# Reading an antibody interface with a DUF2187 protein

The target is a DUF2187 domain-containing protein from Loigolactobacillus.

Target sequence: MAQSNHTAPEENEQSRRFTAGDQVQITKEQGIPDCIGTITKKYVNSALVKLEAGGKITPKIMEEINGRYVVSYRHLQKVQSEPENA

Starting antibody Fv: VH: EVQLVESGGGLVQPGGSLRLSCVASGLTLSANPTSWVRQAPGKGLEWVSAITGYGDKTYYSDSVKGRFTISRDSSMNTLYLQMDSLRVEDTAVYFCARLNLAPSDDDDDDDLGKMYWGQGTLVTVSS VL: QSVVTQPPSVSAAPGQKVTISCSGGSFDSGDVMVSWYQQLPGTAPKLLIYDVNQRPSGIPDRFSGSKSGTSATLDITGLQTGDEADYYCGTYNLSRHVNVFGGGTKLTVL

Backbone model:
Amino acid sequence: MAQSNHTAPEENEQSRRFTAGDQVQITKEQGIPDCIGTITKKYVNSALVKLEAGGKITPKIMEEINGRYVVSYRHLQKVQSEPENA
Amino acid sequence: EVQLVESGGGLVQPGGSLRLSCVASGLTLSANPTSWVRQAPGKGLEWVSAITGYGDKTYYSDSVKGRFTISRDSSMNTLYLQMDSLRVEDTAVYFCARLNLAPSDDDDDDDLGKMYWGQGTLVTVSS
Amino acid sequence: QSVVTQPPSVSAAPGQKVTISCSGGSFDSGDVMVSWYQQLPGTAPKLLIYDVNQRPSGIPDRFSGSKSGTSATLDITGLQTGDEADYYCGTYNLSRHVNVFGGGTKLTVL
């Protein structure tokens, strides 16, 4: 990362499953309700996820976390895109 | 500015009770896990208890289970530790600590993954 | 809770380098953050390094962290007398929300 003060985080088996920009489902995270979001930044063992509002992710929660939360890769799954029929 | 300020420590006899408080400013406690960590005189750091963000799940070290209760009042931005059946071995400085899992503003990631600490409050359990 | 082990003490002269190890944690599990803390006498712990190798603003680059397998290390180069302190590694389990600390390492600058 050319503008980072640190070297890029080391990759491991869990982190290699994901890329910034991936849409992910968050489940079984004890500190945030189950929800969907988009990975904005990767760390060694976790990712910063921009959450989608809706359901249990209320406007109050979104305000308190400034829209983003750090989540262990173990609590993320990529959202499977539906095939395009056009 | 982020600050965590503990209070409620003091001298108490074995078998007694104390309630510690940790008031946060500059950050909201509700979204981020917060914990109590203690340090006996001349000893290292020992994790005591934690409470999660929006799920309010609580966790305790084996040394305090059944005697201590962690809780949080989000409206007061305050973390508590109710300590019952105190023992001499509980003598320590008790720190409030908060892991920052949410950014403090829109584009500043510098605080993520950081653990913030209070200055501690001394609990002395002695006859 | 996992057990995390550090050497009880290290020493070196000013200007030299020390390496402090932290072992026994589940650092490769994918849900454990490793951090390093400096504690000067009579003060609260101060964060030096978080998530293995990330350095907060205000921490000089002579402090650095890394991991290999089940071991994490803190390197301190260009030692100064003001670096004399206790150093703790701490692990944070993002799934269980538990901290496990090493026993601490006393650094003496001779």
């Amino acid at each position: 990362m050319a503008q980072s003060n640190h070297t890029a985080p080391e990759e491991n088996e869990q982190s290699r499953r994901f890329t910034a920009g991936d849409q992910v489902q968050i489940t079984k995270e004890q500190g945030i309700p189950d929800c969907i979001g988009t990975i904005t930044k990767k760390y060694v063992n976790s990712a910063l996820v921009k959450l989608e509002a809706g359901g249990k992710i209320t406007p109050k929660i979104m305000e308190e976390i400034n829209g983003r939360y750090v989540v262990s890769y173990r609590h993320l799954q990529k959202v499977q895109s539906e095939p395009e029929n056009a | 500015e982020v600050q965590l300020v503990e209070s409620g420590g003091g001298l108490v006899q074995p078998g007694g009770s104390l309630r510690l408080s940790c008031v946060a400013s500059g950050l909201t406690l509700s979204a981020n896990p917060t914990s109590w960590v203690r340090q006996a005189p001349g000893k290292g750091l020992e994790w005591v208890s934690a409470i999660t963000g929006y799920g309010d799940k609580t966790y305790y070290s084996d040394s305090v289970k059944g005697r201590f209760t962690i809780s949080r009042d989000s409206s007061m931005n305050t973390l508590y530790l109710q300590m019952d059946s105190l023992r001499v071995e509980d003598t320590a400085v008790y720190f409030c600590a908060r892991l920052n899992l949410a950014p403090s503003d829109d584009d500043d990631d510098d605080d993520l993954g950081k653990m913030y600490w209070g200055q501690g409050t001394l609990v002395t359990v002695s006859s | 809770q996992s057990v995390v082990t550090q050497p009880p003490s290290v020493s070196a002269a000013p200007g030299q380098k020390v390496t402090i190890s932290c072992s026994g944690g589940s650092f490769d599990s994918g849900d454990v953050m490793v951090s390093w803390y400096q504690q000067l006498p009579g003060t609260a712990p101060k964060l030096l390094i978080y998530d293995v190798n990330q350095r907060p603003s205000g921490i000089p680059d002579r402090f650095s962290g890394s991991k290999s397998g089940t071991s994490a290390t803190l390197d301190i180069t260009g030692l100064q007398t003001g670096d004399e302190a206790d150093y703790y590694c701490g692990t944070y389990n993002l799934s269980r929300h538990v901290n496990v600390f090493g026993g601490g390492t006393k650094l003496t600058v001779l």

The structures and binding effects described here are all inferred by computation, not observed in experiments.

## CDR-L3 and the target strand at Tyr69 and Val70

The first mutant carries L:p.Ser95Pro (H: and L: mark the heavy and light chains, target residues have no prefix, and each chain is numbered sequentially). This CDR-L3 serine hydrogen-bonds to His75. The mutation is predicted to stabilize the complex. Proline rests against Ser72 instead, while L:Val52 loses contact with Val44. The ring may help by restraining the loop in this sequence context. This mutant becomes the parent sequence, on which mutations are made and judged until a better one replaces it.

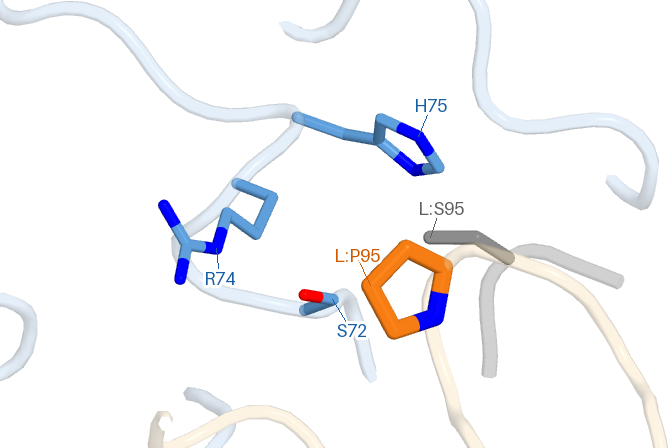
L:p.Ser95Pro is shown with the old side chain in gray, the new one in orange, and target residues Ser72, Arg74 and His75 in blue. Only one of the repeated predictions is pictured each time, with dashes for its possible hydrogen bonds; the discussion ignores those that don't recur across predictions.

Next come H:p.Leu101Gln and L:p.His97Lys together. The leucine, in CDR-H3, lies against Tyr69 and Val70 and pairs its backbone with that of Val70; the CDR-L3 histidine hydrogen-bonds to Glu29. This mutant is expected to be a weaker binder and is dropped. The antibody docks differently, with H:Gln101 disengaged and L:Lys97 reaching Tyr69 and the Val70 backbone. Either mutation could be responsible.

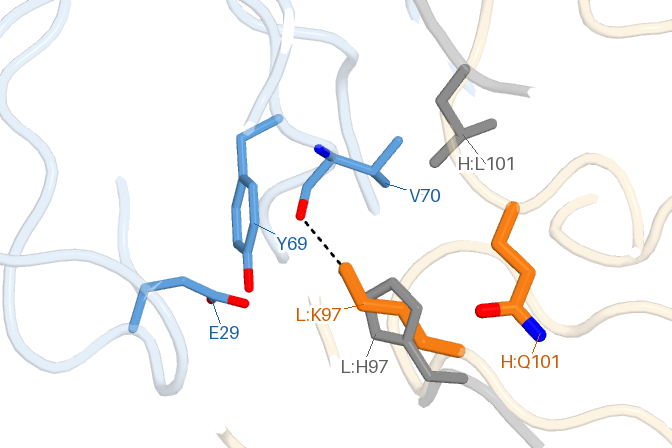
L:p.His97Lys and H:p.Leu101Gln appear with Glu29, Tyr69 and Val70, the old binder overlaid on the new pose.

L:p.His97Lys alone replaces the same partner of Glu29. It is predicted to be severely damaging, and no reliable binding pose emerges. A positive charge might seem to suit glutamate, but the geometry of the histidine ring may matter more.

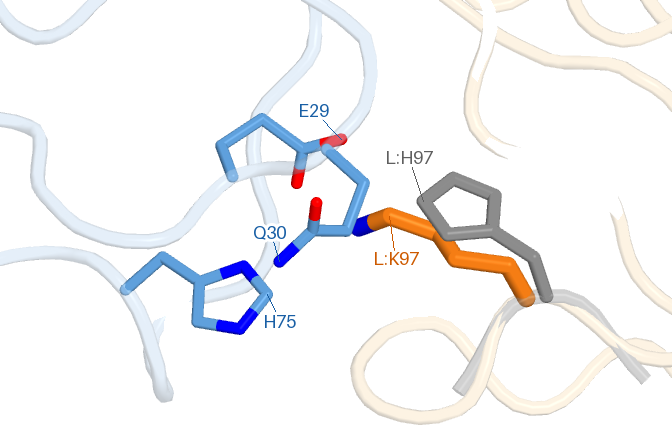
L:p.His97Lys is overlaid on the earlier pose, near Glu29, Gln30 and His75.

H:p.Thr52Asp is paired with H:p.Leu112Thr. The CDR-H2 threonine leans on Gln30 and hydrogen-bonds to its backbone, while the CDR-H3 leucine covers Leu48 and Val70. Together the mutations are predicted to diminish binding sharply. The antibody cannot be placed with confidence. Burying a charge or shrinking a hydrophobic contact could each be costly.

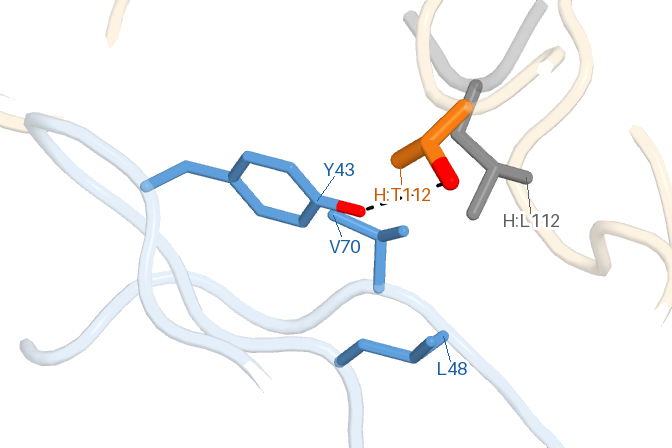
H:p.Leu112Thr is shown with Tyr43, Leu48 and Val70.

Another mutant combines H:p.Thr52Asn, again at the Gln30 contact, with H:p.Asp108Tyr, where a CDR-H3 aspartate only grazes Lys41, Leu48 and Arg68. It is predicted to destabilize the complex greatly, and the docking is again uncertain. Both replacements of H:Thr52 have a companion mutation, so the threonine's importance is only suggested; here the bulky tyrosine might also crowd the interface.

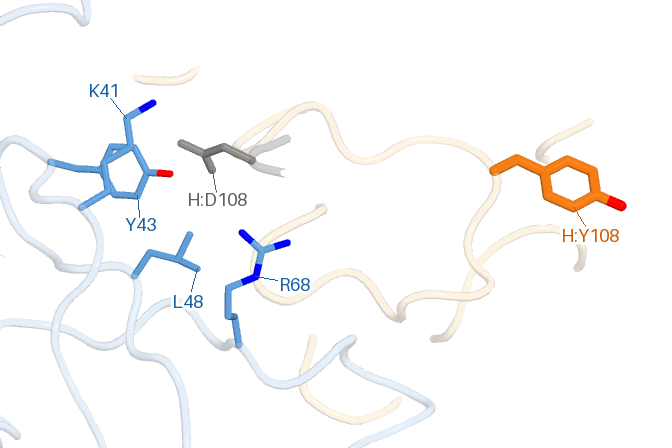
H:p.Asp108Tyr is overlaid on the earlier pose, beside Lys41, Tyr43, Leu48 and Arg68.

## CDR-H2 and CDR-H3

H:p.Gly55Arg adds a long side chain where CDR-H2 just brushes Gln30. It is predicted to be tolerated, with little change, and the parent sequence stays. Arginine forms a salt bridge with Asp34, hydrogen-bonds to the Glu29 and Ile32 backbones, and meets Gln30 through packing and backbone pairing. The cost of ordering and desolvating it may cancel these gains.

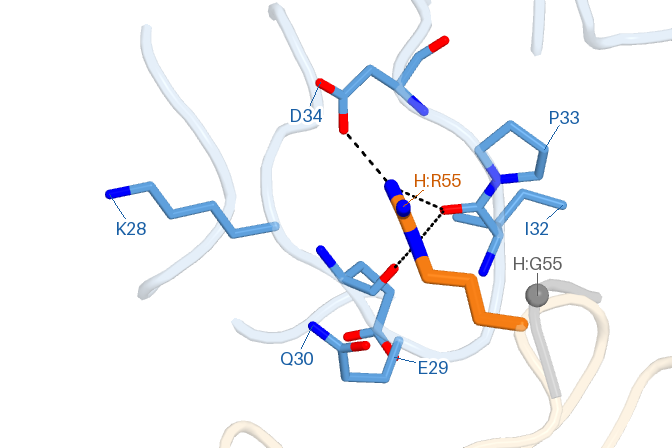
H:p.Gly55Arg is shown among Lys28, Glu29, Gln30, Ile32, Pro33 and Asp34.

H:p.Leu101Ala shortens the side chain that sits on Tyr69 and Val70. This is expected to reduce affinity greatly, and leaves no dependable pose. Alanine can make the same backbone hydrogen bond, so the loss probably reflects leucine's nonpolar surface.

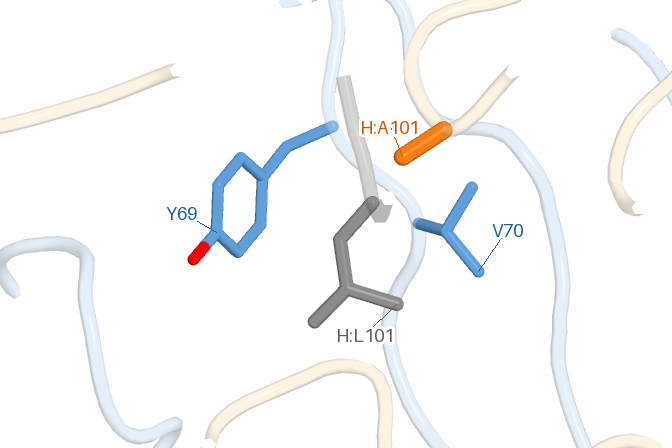
H:p.Leu101Ala appears beside Tyr69 and Val70.

H:p.Leu101Gln, at the same contact, is now joined by L:p.Gln54Lys, whose CDR-L2 glutamine scarcely reaches Asn5. The result is expected to be a much weaker binder. H:Gln101 keeps the backbone pairing, lies on Tyr69 and hydrogen-bonds to both Tyr69 and the Val70 backbone, while L:Lys54 skims Tyr43. However, the pose shifts and H:Leu112 leaves Leu48. Polar bonds may be a poor substitute for leucine's fit, although the lysine could contribute.

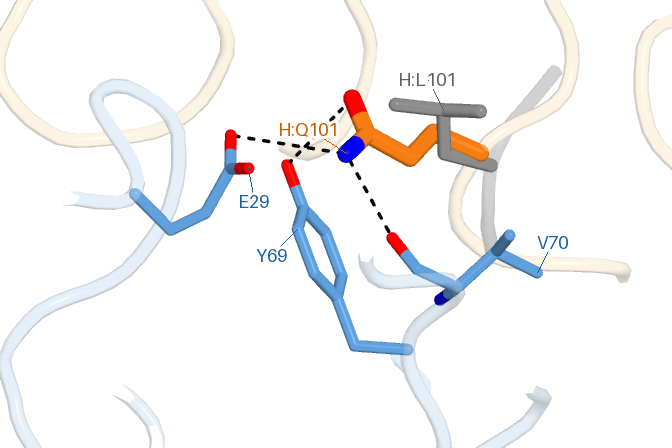
H:p.Leu101Gln is shown with Glu29, Tyr69 and Val70.

H:p.Leu101Ile and L:p.Leu94Val exchange the leucine on Tyr69 and Val70 and a CDR-L3 leucine resting on Ser72. The pair is predicted to be highly damaging, with no trustworthy docking. Both replacements remain hydrophobic but branch nearer the backbone, which suggests that shape matters at one or both sites.

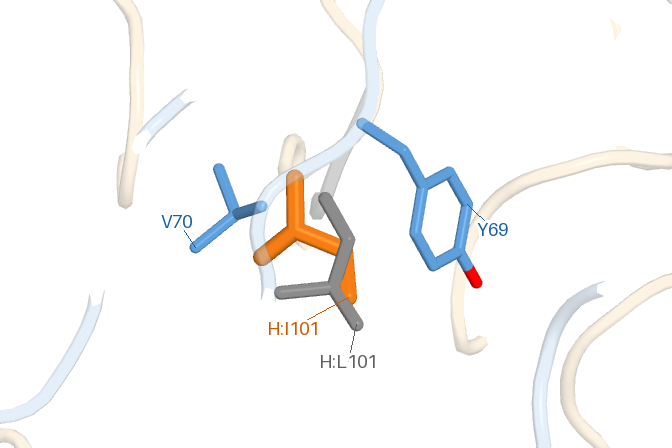
H:p.Leu101Ile appears next to Tyr69 and Val70.

H:p.Ser104Asn alters a CDR-H3 residue whose backbone hydrogen-bonds to Asn66. It is predicted to diminish binding markedly. The new asparagine hardly meets Asn66, and neighbouring H:Pro103 also loses its bond to that residue, though H:Leu112 gains contact with Tyr43. The side chain probably influences how the loop presents its backbone. The parent sequence still carries only L:p.Ser95Pro.

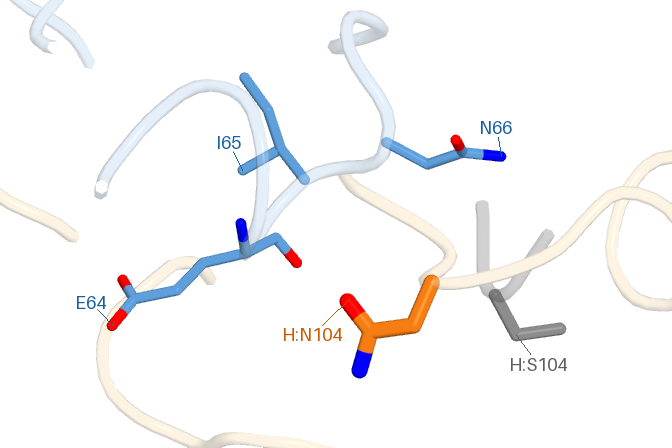
H:p.Ser104Asn is shown with Glu64, Ile65 and Asn66.

## The light chain near Asn45 and Arg74

H:p.Tyr59Ile comes with L:p.Ser29Ala. The CDR-H2 tyrosine lightly touches Gln30, and the CDR-L1 serine bonds to Arg74 through its backbone. This combination is predicted to be advantageous and becomes the parent sequence. H:Ile59 has no lasting target contact, L:Ala29 keeps the backbone bond, and H:Asp109 gains a salt bridge with Arg68. The local contacts do not explain the gain, and neither mutation can be credited alone.

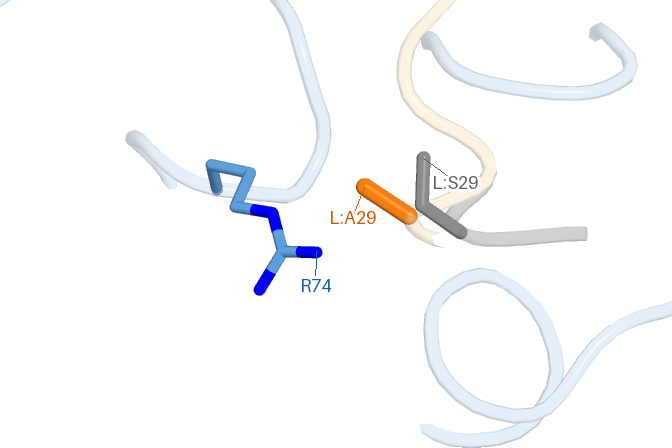
L:p.Ser29Ala appears beside Arg74.

L:p.Pro95Gln replaces the proline, which now lies against both Ser72 and Arg74. The mutation is expected to reduce affinity and is not kept. Glutamine contacts Arg74 and His75 but not Ser72, and the bridge from H:Asp109 to Arg68 disappears. The longer side chain may nudge how the antibody sits.

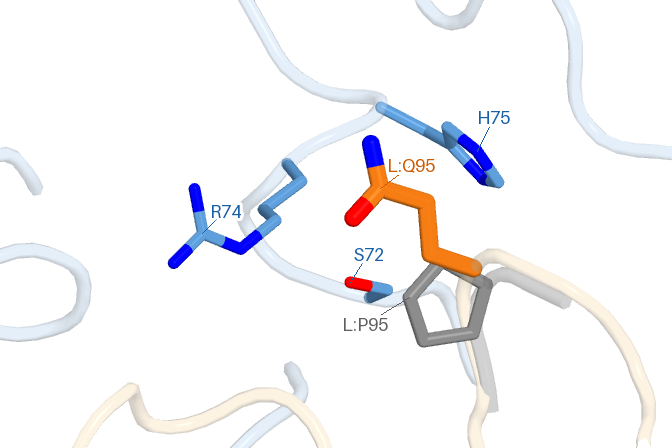
L:p.Pro95Gln is shown with Ser72, Arg74 and His75.

L:p.Ser26Asn and L:p.Val32Ser both fall in CDR-L1. L:Ser26 has no persistent target contact, while the L:Val32 backbone hydrogen-bonds to Asn45. The pair is predicted to boost binding and joins the parent sequence. Contacts at both positions are unchanged, but the L:Ala29 backbone switches from Arg74 to Asn45, L:Asp51 settles against Tyr43, and H:Asp109 forms a salt bridge with Lys41. H:Pro103 gives up contact with Leu48. The benefit seems indirect and could come from either mutation.

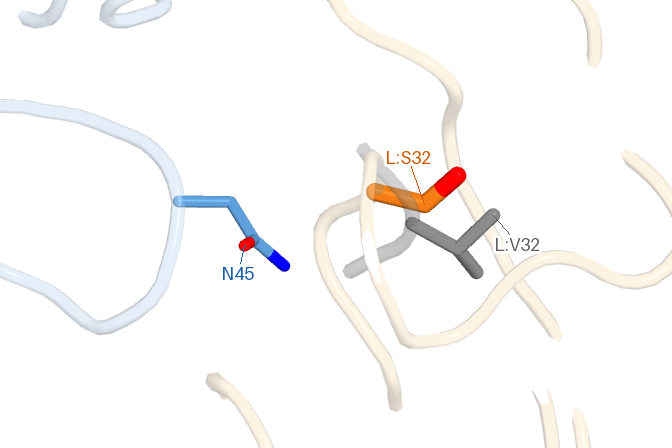
L:p.Val32Ser appears next to Asn45.

## The CDR3 loops and neighbouring CDR-L1

H:p.Asp106Gly is combined with the reversion L:p.Pro95Ser. The CDR-H3 aspartate bonds to Arg68 through its backbone, and the proline touches Ser72 and Arg74. This mutant is predicted to destabilize the complex substantially. H:Gly106 retains the backbone bond, L:Ser95 hydrogen-bonds to Gln30 and His75, and L:His97 meets Gln30. In CDR-H2, however, H:Thr52 loses its bond to Gln30 and H:Tyr54 lifts off Ile32 and Ile65. Glycine may loosen CDR-H3, and it removes a negative charge near Arg68, but this pair alone cannot assign the cause.

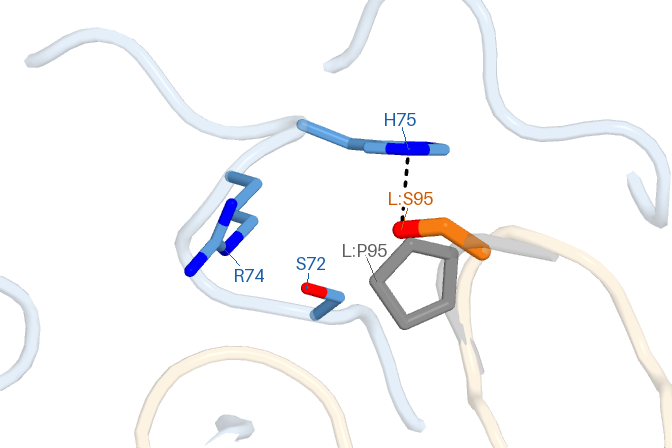
L:p.Pro95Ser from the double mutant is shown with Ser72, Arg74 and His75.

L:p.Arg96Leu changes a CDR-L3 residue that does not consistently reach the target. It is predicted to be tolerated, with no clear benefit, and is not adopted. Leucine finds no regular partner either, which probably explains why removing the charge matters so little.

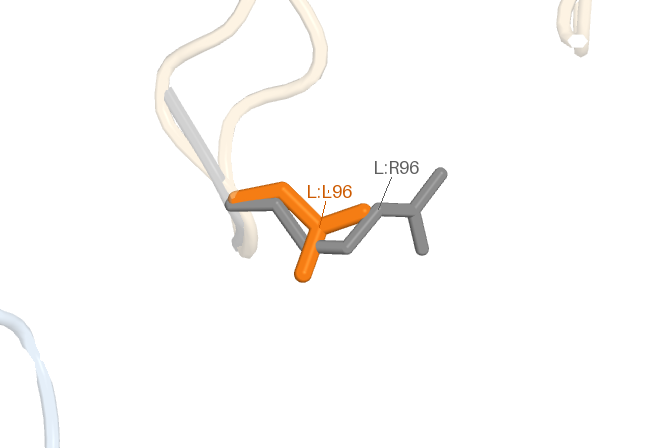
L:p.Arg96Leu is shown with no target residue near enough to draw.

L:p.Ala29Asp introduces a charge where the CDR-L1 backbone bonds to Asn45. It is predicted to diminish binding, so alanine stays. The backbone bond returns to Arg74, L:Asp51 loses Tyr43, and both L:Val52 and framework residue L:Lys67 part from Val44. Attraction to Arg74 may draw the light chain away from that patch.

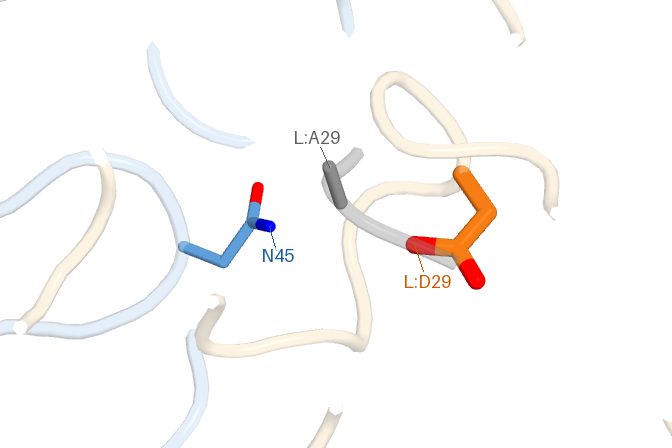
L:p.Ala29Asp appears with Asn45, the old binder overlaid on the new pose.

H:p.Leu101Gln is now made by itself, replacing the leucine on Tyr69 and Val70. The mutant is expected to be a far weaker binder. Glutamine still touches both residues, keeps the backbone pairing and adds hydrogen bonds. Yet the antibody shifts, separating H:Thr52 from Gln30 and breaking the bond from H:Tyr54 to Glu64. Taken with the alanine and isoleucine mutants, this suggests that leucine's particular nonpolar shape positions the wider interface.

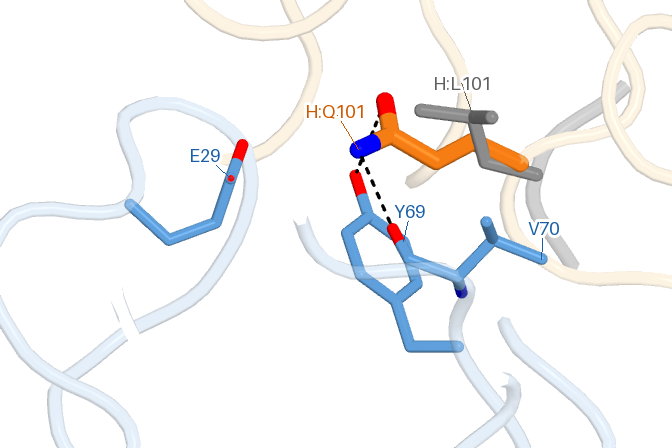
The single mutation H:p.Leu101Gln is shown with Glu29, Tyr69 and Val70.

L:p.Pro95Ser on its own exchanges the ring that meets Ser72 and Arg74. It is predicted to be tolerated, about level with the parent sequence, which is retained. Serine lies against His75 and hydrogen-bonds to it, apparently a fair trade here, so proline's earlier advantage seems to depend on context. The result also points to H:p.Asp106Gly, alone or in combination, as the likely problem in the double mutant.

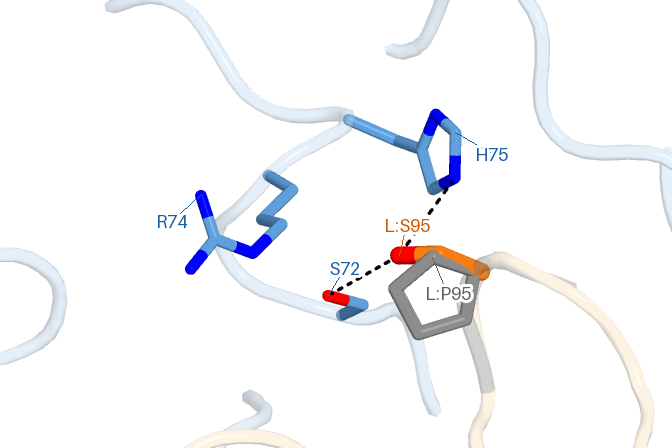
The single mutation L:p.Pro95Ser appears with Ser72, Arg74 and His75.

## The whole interface

The best design carries H:p.Tyr59Ile, L:p.Ser26Asn, L:p.Ser29Ala, L:p.Val32Ser and L:p.Ser95Pro. It is expected to be a much stronger binder than the starting antibody, and its interface is modelled with confidence.

Final sequence: VH: EVQLVESGGGLVQPGGSLRLSCVASGLTLSANPTSWVRQAPGKGLEWVSAITGYGDKTIYSDSVKGRFTISRDSSMNTLYLQMDSLRVEDTAVYFCARLNLAPSDDDDDDDLGKMYWGQGTLVTVSS VL: QSVVTQPPSVSAAPGQKVTISCSGGNFDAGDSMVSWYQQLPGTAPKLLIYDVNQRPSGIPDRFSGSKSGTSATLDITGLQTGDEADYYCGTYNLPRHVNVFGGGTKLTVL

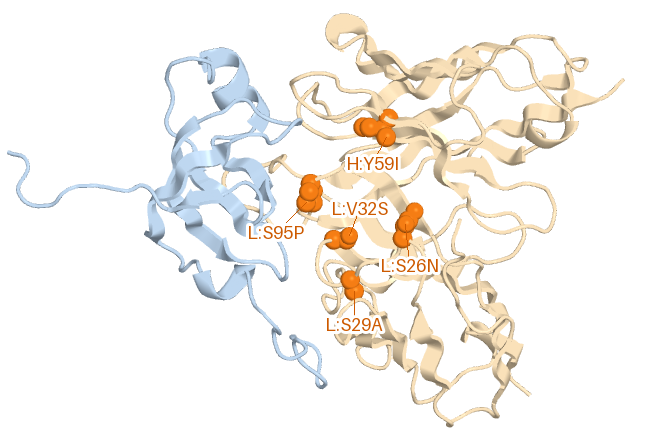
The whole final complex shows the target in pale blue, the binder in pale orange, and side chains that differ from the start as orange spheres.

The predictions favor preserving the heavy chain's contacts. The clearest preference is for H:Leu101 against Tyr69 and Val70, where a smaller or polar side chain is heavily penalized. Around it, hydrophobic H:Leu112 covers Leu48 and Val70, compact H:Thr52 holds Gln30, and acidic H:Asp109 meets Lys41. Aromatic H:Tyr54 spans Ile32, Ile61 and Ile65 while bonding to Glu64. None of these four is varied alone, so their requirements are less certain. Serine at H:104, and probably aspartate at H:106, appear to support the CDR-H3 backbone along Asn66 and Arg68.

On the light chain, the predictions favor L:His97 facing Glu29, and proline or, in the final context, serine at L:95. Small, uncharged L:Ala29 and L:Ser32 suit the backbone bonds to Asn45, although each arrives with another mutation. Lysine at L:97, glutamine at L:95 and aspartate at L:29 are best avoided, whereas H:55 and L:96 each accept a very different side chain. Extra polar contacts alone bring no assured gain in predicted binding, especially when they displace existing ones.